# Mutating a minibinder against a ParE-like toxin

The target is a ParE-like toxin domain-containing protein from Photobacterium.

Target sequence: MGRQIKIDQCNFERAFKKSLKSITQPISLRAQAIADDIRFNKVNPNKYDGKRLNINRNIITVKVGNRHRLLMTETNNEIIPWQCLTHKNYNKMYMRISHI

Starting binder: ELFVNAIPQGSSDKTLILLIEVVDVEGDEEDFAFIKVTVYFDGDDITATEKIAGDATAEIVVDEKNNTLTITVTHKGETETITVDLDGKAKNQ

This is the structural model for those sequences.
């Protein structure tokens, strides 16, 4: 049993919406649809071959096509979208987080 | 535009580890920073320490009366503030 925290989910939603604005519409629509299915329909991320990061098991990644990754986070028993990143930006993020 | 989120990384009755994610979006370029916040609980006393990867700085304010942690992140002159409610426990374990 561990301590549960609450975080303002508006920050995640704003970040996700911003990340989608720079992505072509077919990819952004698919990422949004996957995120909605997991968040609101409570579909297990495994349906979309979702993977949890070893460095933080609350972070879930889902490949969207060959060039993008949807990142979601699990908190307060919800799975909430955070970002949809190109592989380039995903690698930047991963390299930075690996030094913490 | 600066986005800041907190993701729990681990917890016990005496500690909470948070990963604070910082994303600075400028056009098609994104810059990332991360802040590892370790929160220690000793009775009613709450303290916090931080470690930073990237070009961010953080001001952390603990409100022991309300069991909240307020984190103000600065990255390249932009600031964002998040509040973490420390009062919950895991349910359905």

Every structure and every effect on binding described here comes from computational prediction, not from laboratory measurement.

## The target's C-terminal helix and the binder's loops

Does the binder mutation F34Q favour or disfavour predicted binding?

Result: It strongly disfavours it. In the starting design, F34 on strand 3 rests against the target's helical residues M93, R96 and I97. With glutamine there, the binder cannot be placed reliably. A smaller, polar side chain probably covers this greasy surface poorly. The starting design remains the running best.

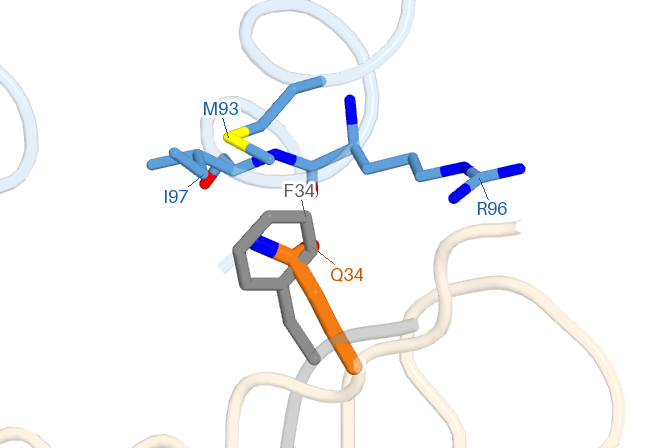
F34Q beside target M93, R96 and I97, with the old side chain in gray, the new one in orange and target residues in blue. Here and below, any dashes link polar atoms that lie close in one sampled model; only those that persist from model to model count as bonds in the text.

Is K91G, in a binder loop, good or bad news for predicted binding?

Result: Very bad news, as modelled binding suffers badly. K91 only grazes target Q4, yet the mutant has no dependable docking position. Glycine may make the loop too flexible, but the contacts do not explain so large a loss.

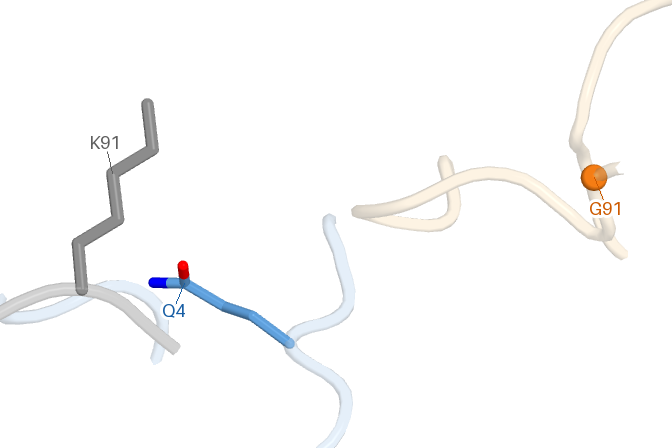
K91G near target Q4, with the mutant overlaid on the earlier design's pose.

With G27D, also in a binder loop, is modelled binding tightened or loosened?

Result: Greatly loosened, by the look of the prediction. G27 has no lasting contact with the target, and the mutant's placement is uncertain. Glycine permits backbone angles that other residues find costly, so the loop may need it to turn.

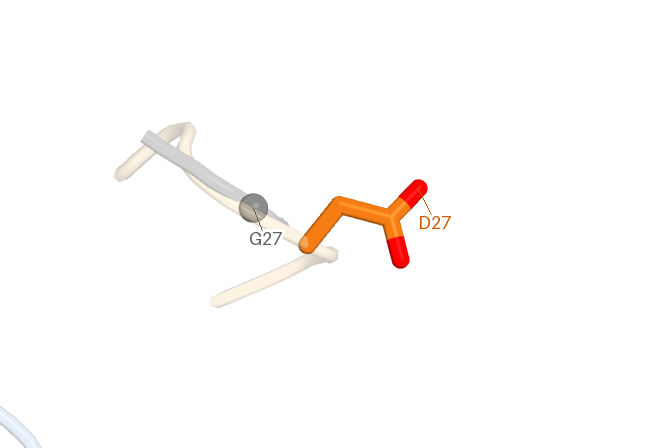
G27D overlaid on the earlier design's pose, with no target residue close enough to be drawn.

## The target's strands around I5 and W82

Is L18E, on binder strand 2, expected to increase affinity for the target?

Result: No; a decrease is expected. Leucine lies against target I5, whereas glutamate hydrogen-bonds to target N56. Some contacts form elsewhere, but binder L16 leaves target I5 and binder L19 leaves target I97. The new polar bond seems a poor trade for hydrophobic packing.

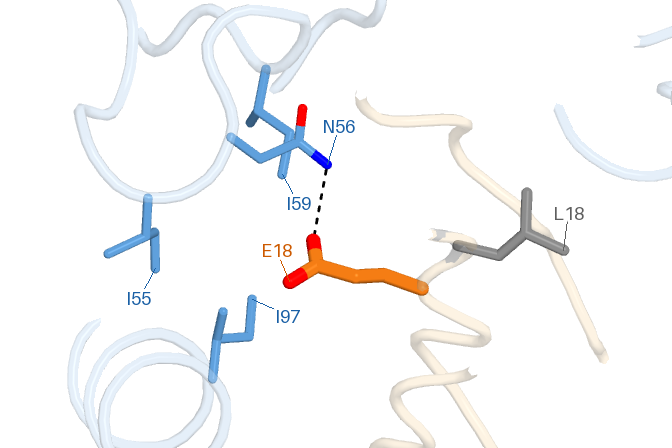
L18E with target I55, N56, I59 and I97, the old binder overlaid on the new pose.

Does E21V, further along strand 2, favour or disfavour predicted binding?

Result: It disfavours it by a wide margin. E21 both touches target W82 and hydrogen-bonds to it, while valine keeps only the packing. Despite new contacts elsewhere, binder V25 loses target K18 and binder F34 loses target R96. The missing bond or valine's branched shape could be responsible, and this mutant cannot separate the two.

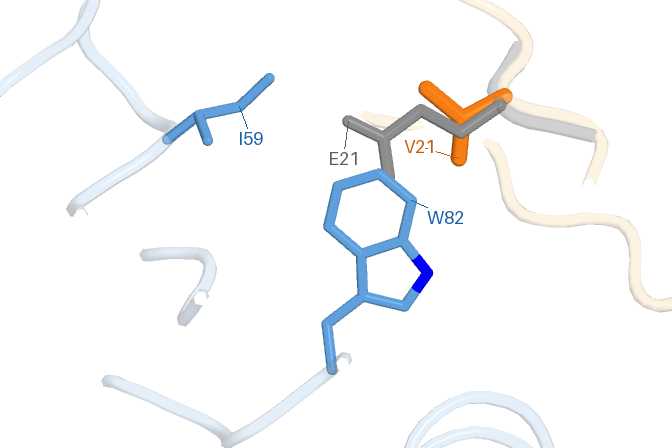
E21V beside target I59 and W82.

Is I7F, on binder strand 1, good or bad news for predicted binding?

Result: Bad news, with a large predicted loss. The isoleucine nestles among target F12, I59 and T73, and with phenylalanine no convincing complex emerges. Both side chains are hydrophobic, so the likely problem is fit: a broad, rigid ring may not suit this pocket.

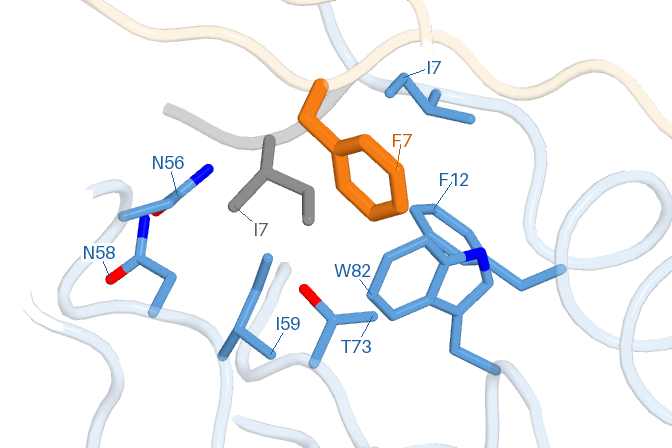
Binder mutation I7F among target I7, F12, N56, N58, I59, T73 and W82.

## The edges of the interface

With D31E, on binder strand 3, is modelled binding tightened or loosened?

Result: Tightened, going by the prediction. D31 just brushes target R96, and glutamate, with the same charge and a longer reach, holds no steady contact. Elsewhere, binder P8 gains packing against target T75. The benefit may be indirect, since the local contacts do not account for it. D31E is carried forward in the new running best.

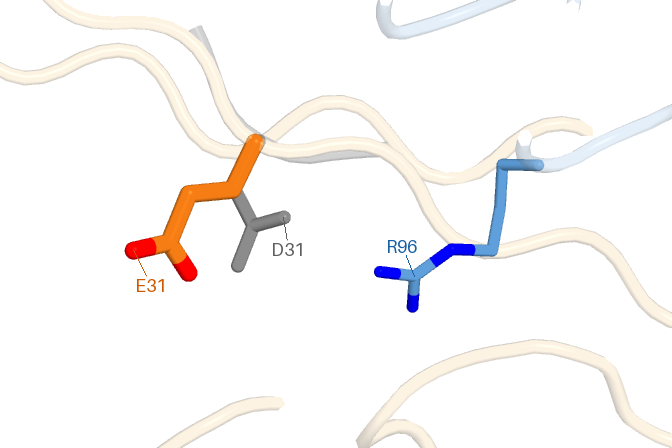
D31E near target R96.

Are E30F on strand 3 and D85P on strand 7 together expected to increase the binder's affinity?

Result: No; little or no change is expected. F30 keeps glutamate's packing against target N89 and its backbone hydrogen bond to K92, and adds contact with target L85 and a backbone bond to N89. Proline, which has no backbone NH, gives up D85's packing and backbone pairing with target K6. A gain and a loss may cancel, but neither mutation is tested alone, and neither is kept.

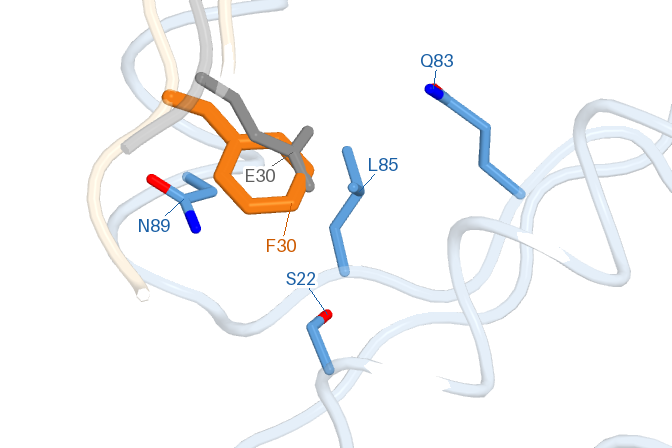
E30F with target S22, Q83, L85 and N89.

Does V84K, on binder strand 7, favour or disfavour predicted binding?

Result: It heavily disfavours it. In the running best, V84 leans on target I7, next to the pairing of binder D85 with target K6. The lysine mutant finds no reliable position. A long, charged side chain probably disrupts this hydrophobic seam between the two proteins' strands.

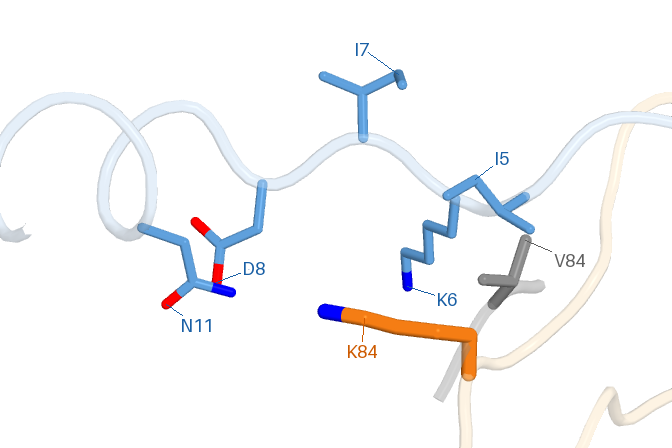
V84K beside target I5, K6, I7, D8 and N11.

Is V4F, on binder strand 1, good or bad news for predicted binding?

Result: Bad news, as computed binding falls sharply. V4 has no regular partner on the target, while F4 makes a backbone hydrogen bond to target N11 and its neighbours gain contacts too. Farther away, binder L16 loses target I5, and binder E30 loses target N89 and K92. The bulky ring may shift the binder, closing one region at the expense of others.

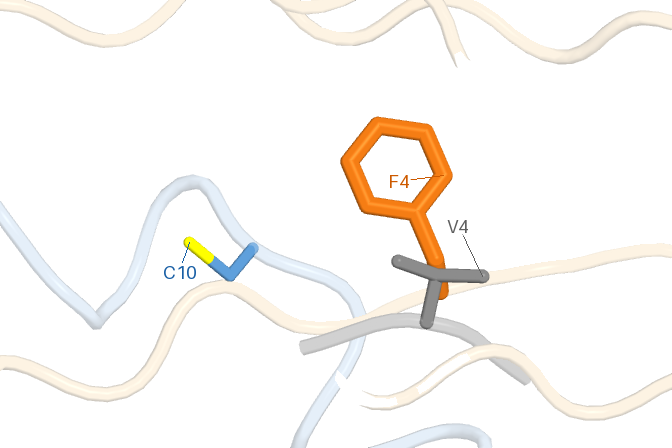
V4F near target C10.

## The patch around target L85 and N89

With E30I, on binder strand 3, is modelled binding tightened or loosened?

Result: Tightened, by the look of the model. Like glutamate, isoleucine touches target N89 and makes a backbone hydrogen bond to target K92. Binder L18 and V23 gain packing against target I5 and W82 respectively, although binder D85 loses its backbone bond to target K6.

An uncharged, hydrophobic side chain may suit this spot, which would also fit the tolerance of F30 in the earlier double mutant. The unchanged local contacts leave that unproven. E30I joins D31E in the running best.

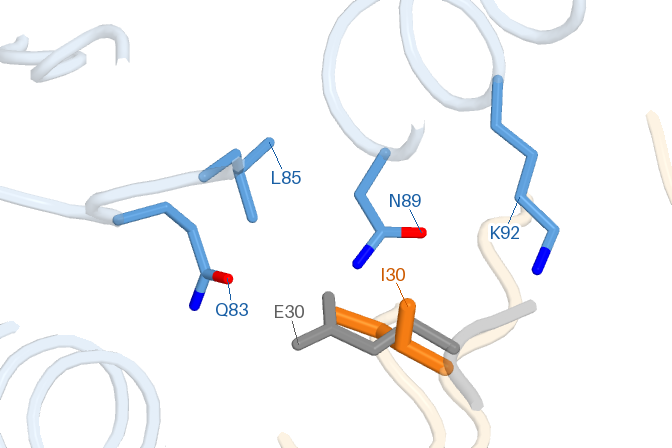
E30I with target Q83, L85, N89 and K92.

Is F32V, on the same strand, expected to increase the binder's affinity?

Result: No; a large decrease is expected. F32 spans target L85, K92, M93 and R96. Valine keeps the backbone hydrogen bond to R96 but packs only against target W82 and M93, and binder I30 slips from target N89 towards S19 and L85. Valine appears too small to cover the patch that the ring fills.

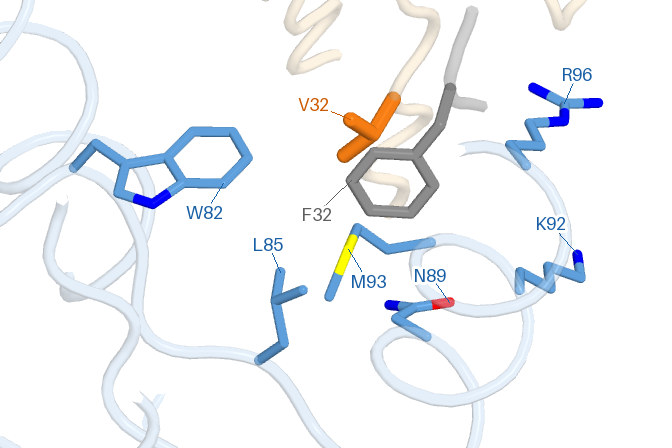
F32V among target W82, L85, N89, K92, M93 and R96.

Does F32R favour or disfavour predicted binding?

Result: It disfavours it, though less severely than valine does. Arginine retains the backbone bond to target R96 and hydrogen-bonds to target Q83, but the ring's packing is gone. Length and a polar contact apparently cannot replace a broad hydrophobic face, so F32 stays.

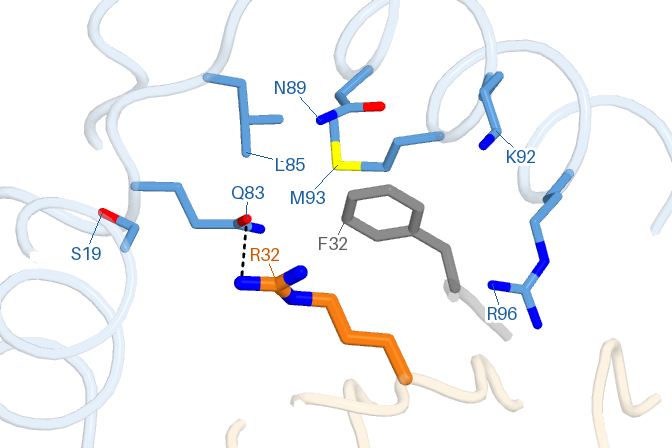
F32R among target S19, Q83, L85, N89, K92, M93 and R96.

## Target W82 and the loop around N56

Are E21D on binder strand 2 and I35R on strand 3, taken together, good or bad news for predicted binding?

Result: Bad news, as modelled binding suffers. In the running best, E21 touches target W82 without its earlier hydrogen bond, and aspartate does likewise. Binder position 35 only skims target I100 as either isoleucine or arginine. These contacts do not explain the loss, and it cannot be assigned to one mutation.

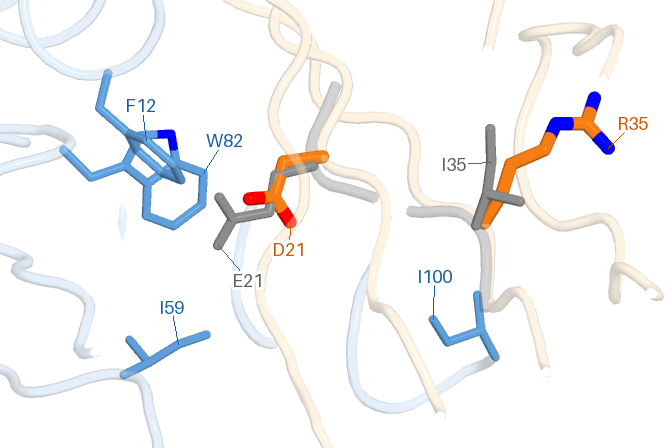
E21D and I35R with target F12, I59, W82 and I100.

With Q9N, on binder strand 1, is modelled binding tightened or loosened?

Result: Seemingly neither. Glutamine hydrogen-bonds to the backbone of target I55 and rests against target N56. The shorter asparagine keeps that packing and bonds to N56 instead. One amide interaction appears to substitute for another, and the running best keeps Q9.

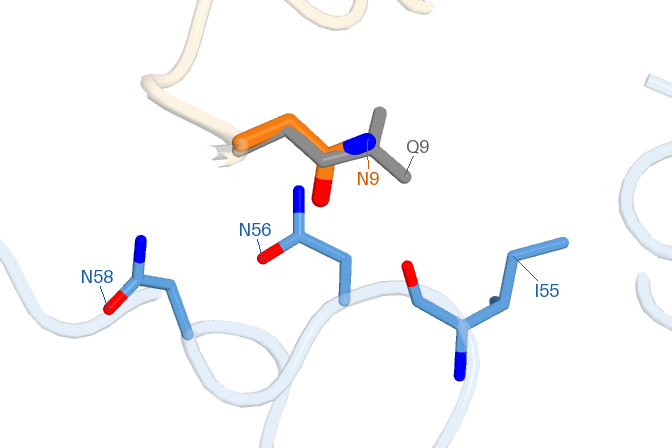
Q9N beside target I55, N56 and N58.

Are I20V and E21A, both on strand 2, expected to increase the binder's affinity?

Result: Yes, an increase is expected. Position 20 has no consistent target contact before or after, and A21 still touches target W82. Binder N5 now packs against W82 and hydrogen-bonds to it, while binder V23 loses contact with that ring. N5 also swaps its bond to the backbone of target F12 for one to N11.

Alanine may leave room for N5 that valine and aspartate do not, but I20V could also contribute, so the credit belongs to the pair. Both are carried forward.

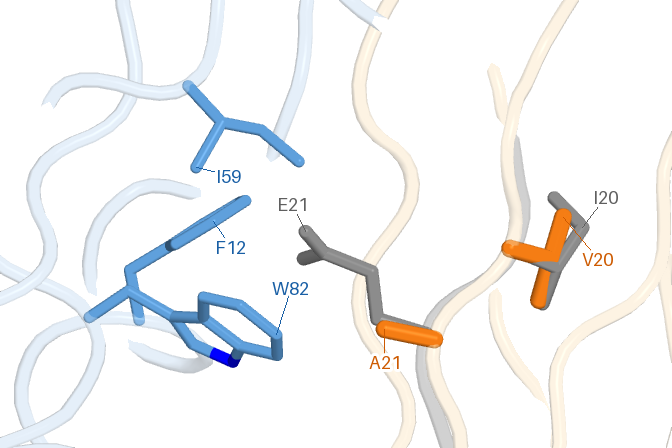
E21A and I20V with target F12, I59 and W82.

## The whole interface

The best design overall carries I20V, E21A, E30I and D31E. It is predicted to bind far better than the starting design, and its interface is modelled with confidence.

Final binder: ELFVNAIPQGSSDKTLILLVAVVDVEGDEIEFAFIKVTVYFDGDDITATEKIAGDATAEIVVDEKNNTLTITVTHKGETETITVDLDGKAKNQ

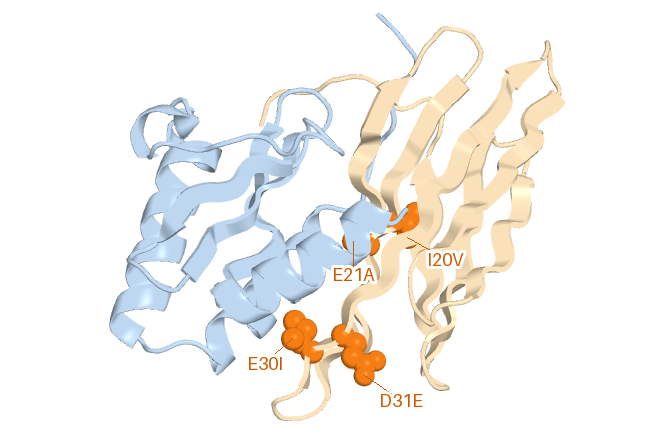
The whole final complex, with the target in pale blue, the binder in pale orange and the side chains that differ from the start as orange spheres.

The predictions favour a binder that covers the target's hydrophobic surfaces with well-fitted side chains. Binder F32 and F34 supply aromatic rings for the region of target L85, M93, R96 and I97. Binder I7 suits the pocket of target F12, I59 and T73, while binder L18 and V84 offer aliphatic surface near target I5.

Around these anchors, the predictions favour isoleucine at binder position 30, glutamate at 31, and a small alanine at 21 together with valine at 20. Either amide side chain serves at position 9. The final model also keeps salt bridges from binder E1 and E80 to the target's R14 and K18 patch, and backbone pairing between binder D85 and target K6, though none is tested in isolation.

The predictions argue against shrinking the aromatic anchors, making the hydrophobic positions polar or charged, and placing phenylalanine at binder position 4 or 7 or valine at 21. They also favour keeping the binder's loop residues G27 and K91, where the mutations tried are costly even though these residues have little or no contact with the target.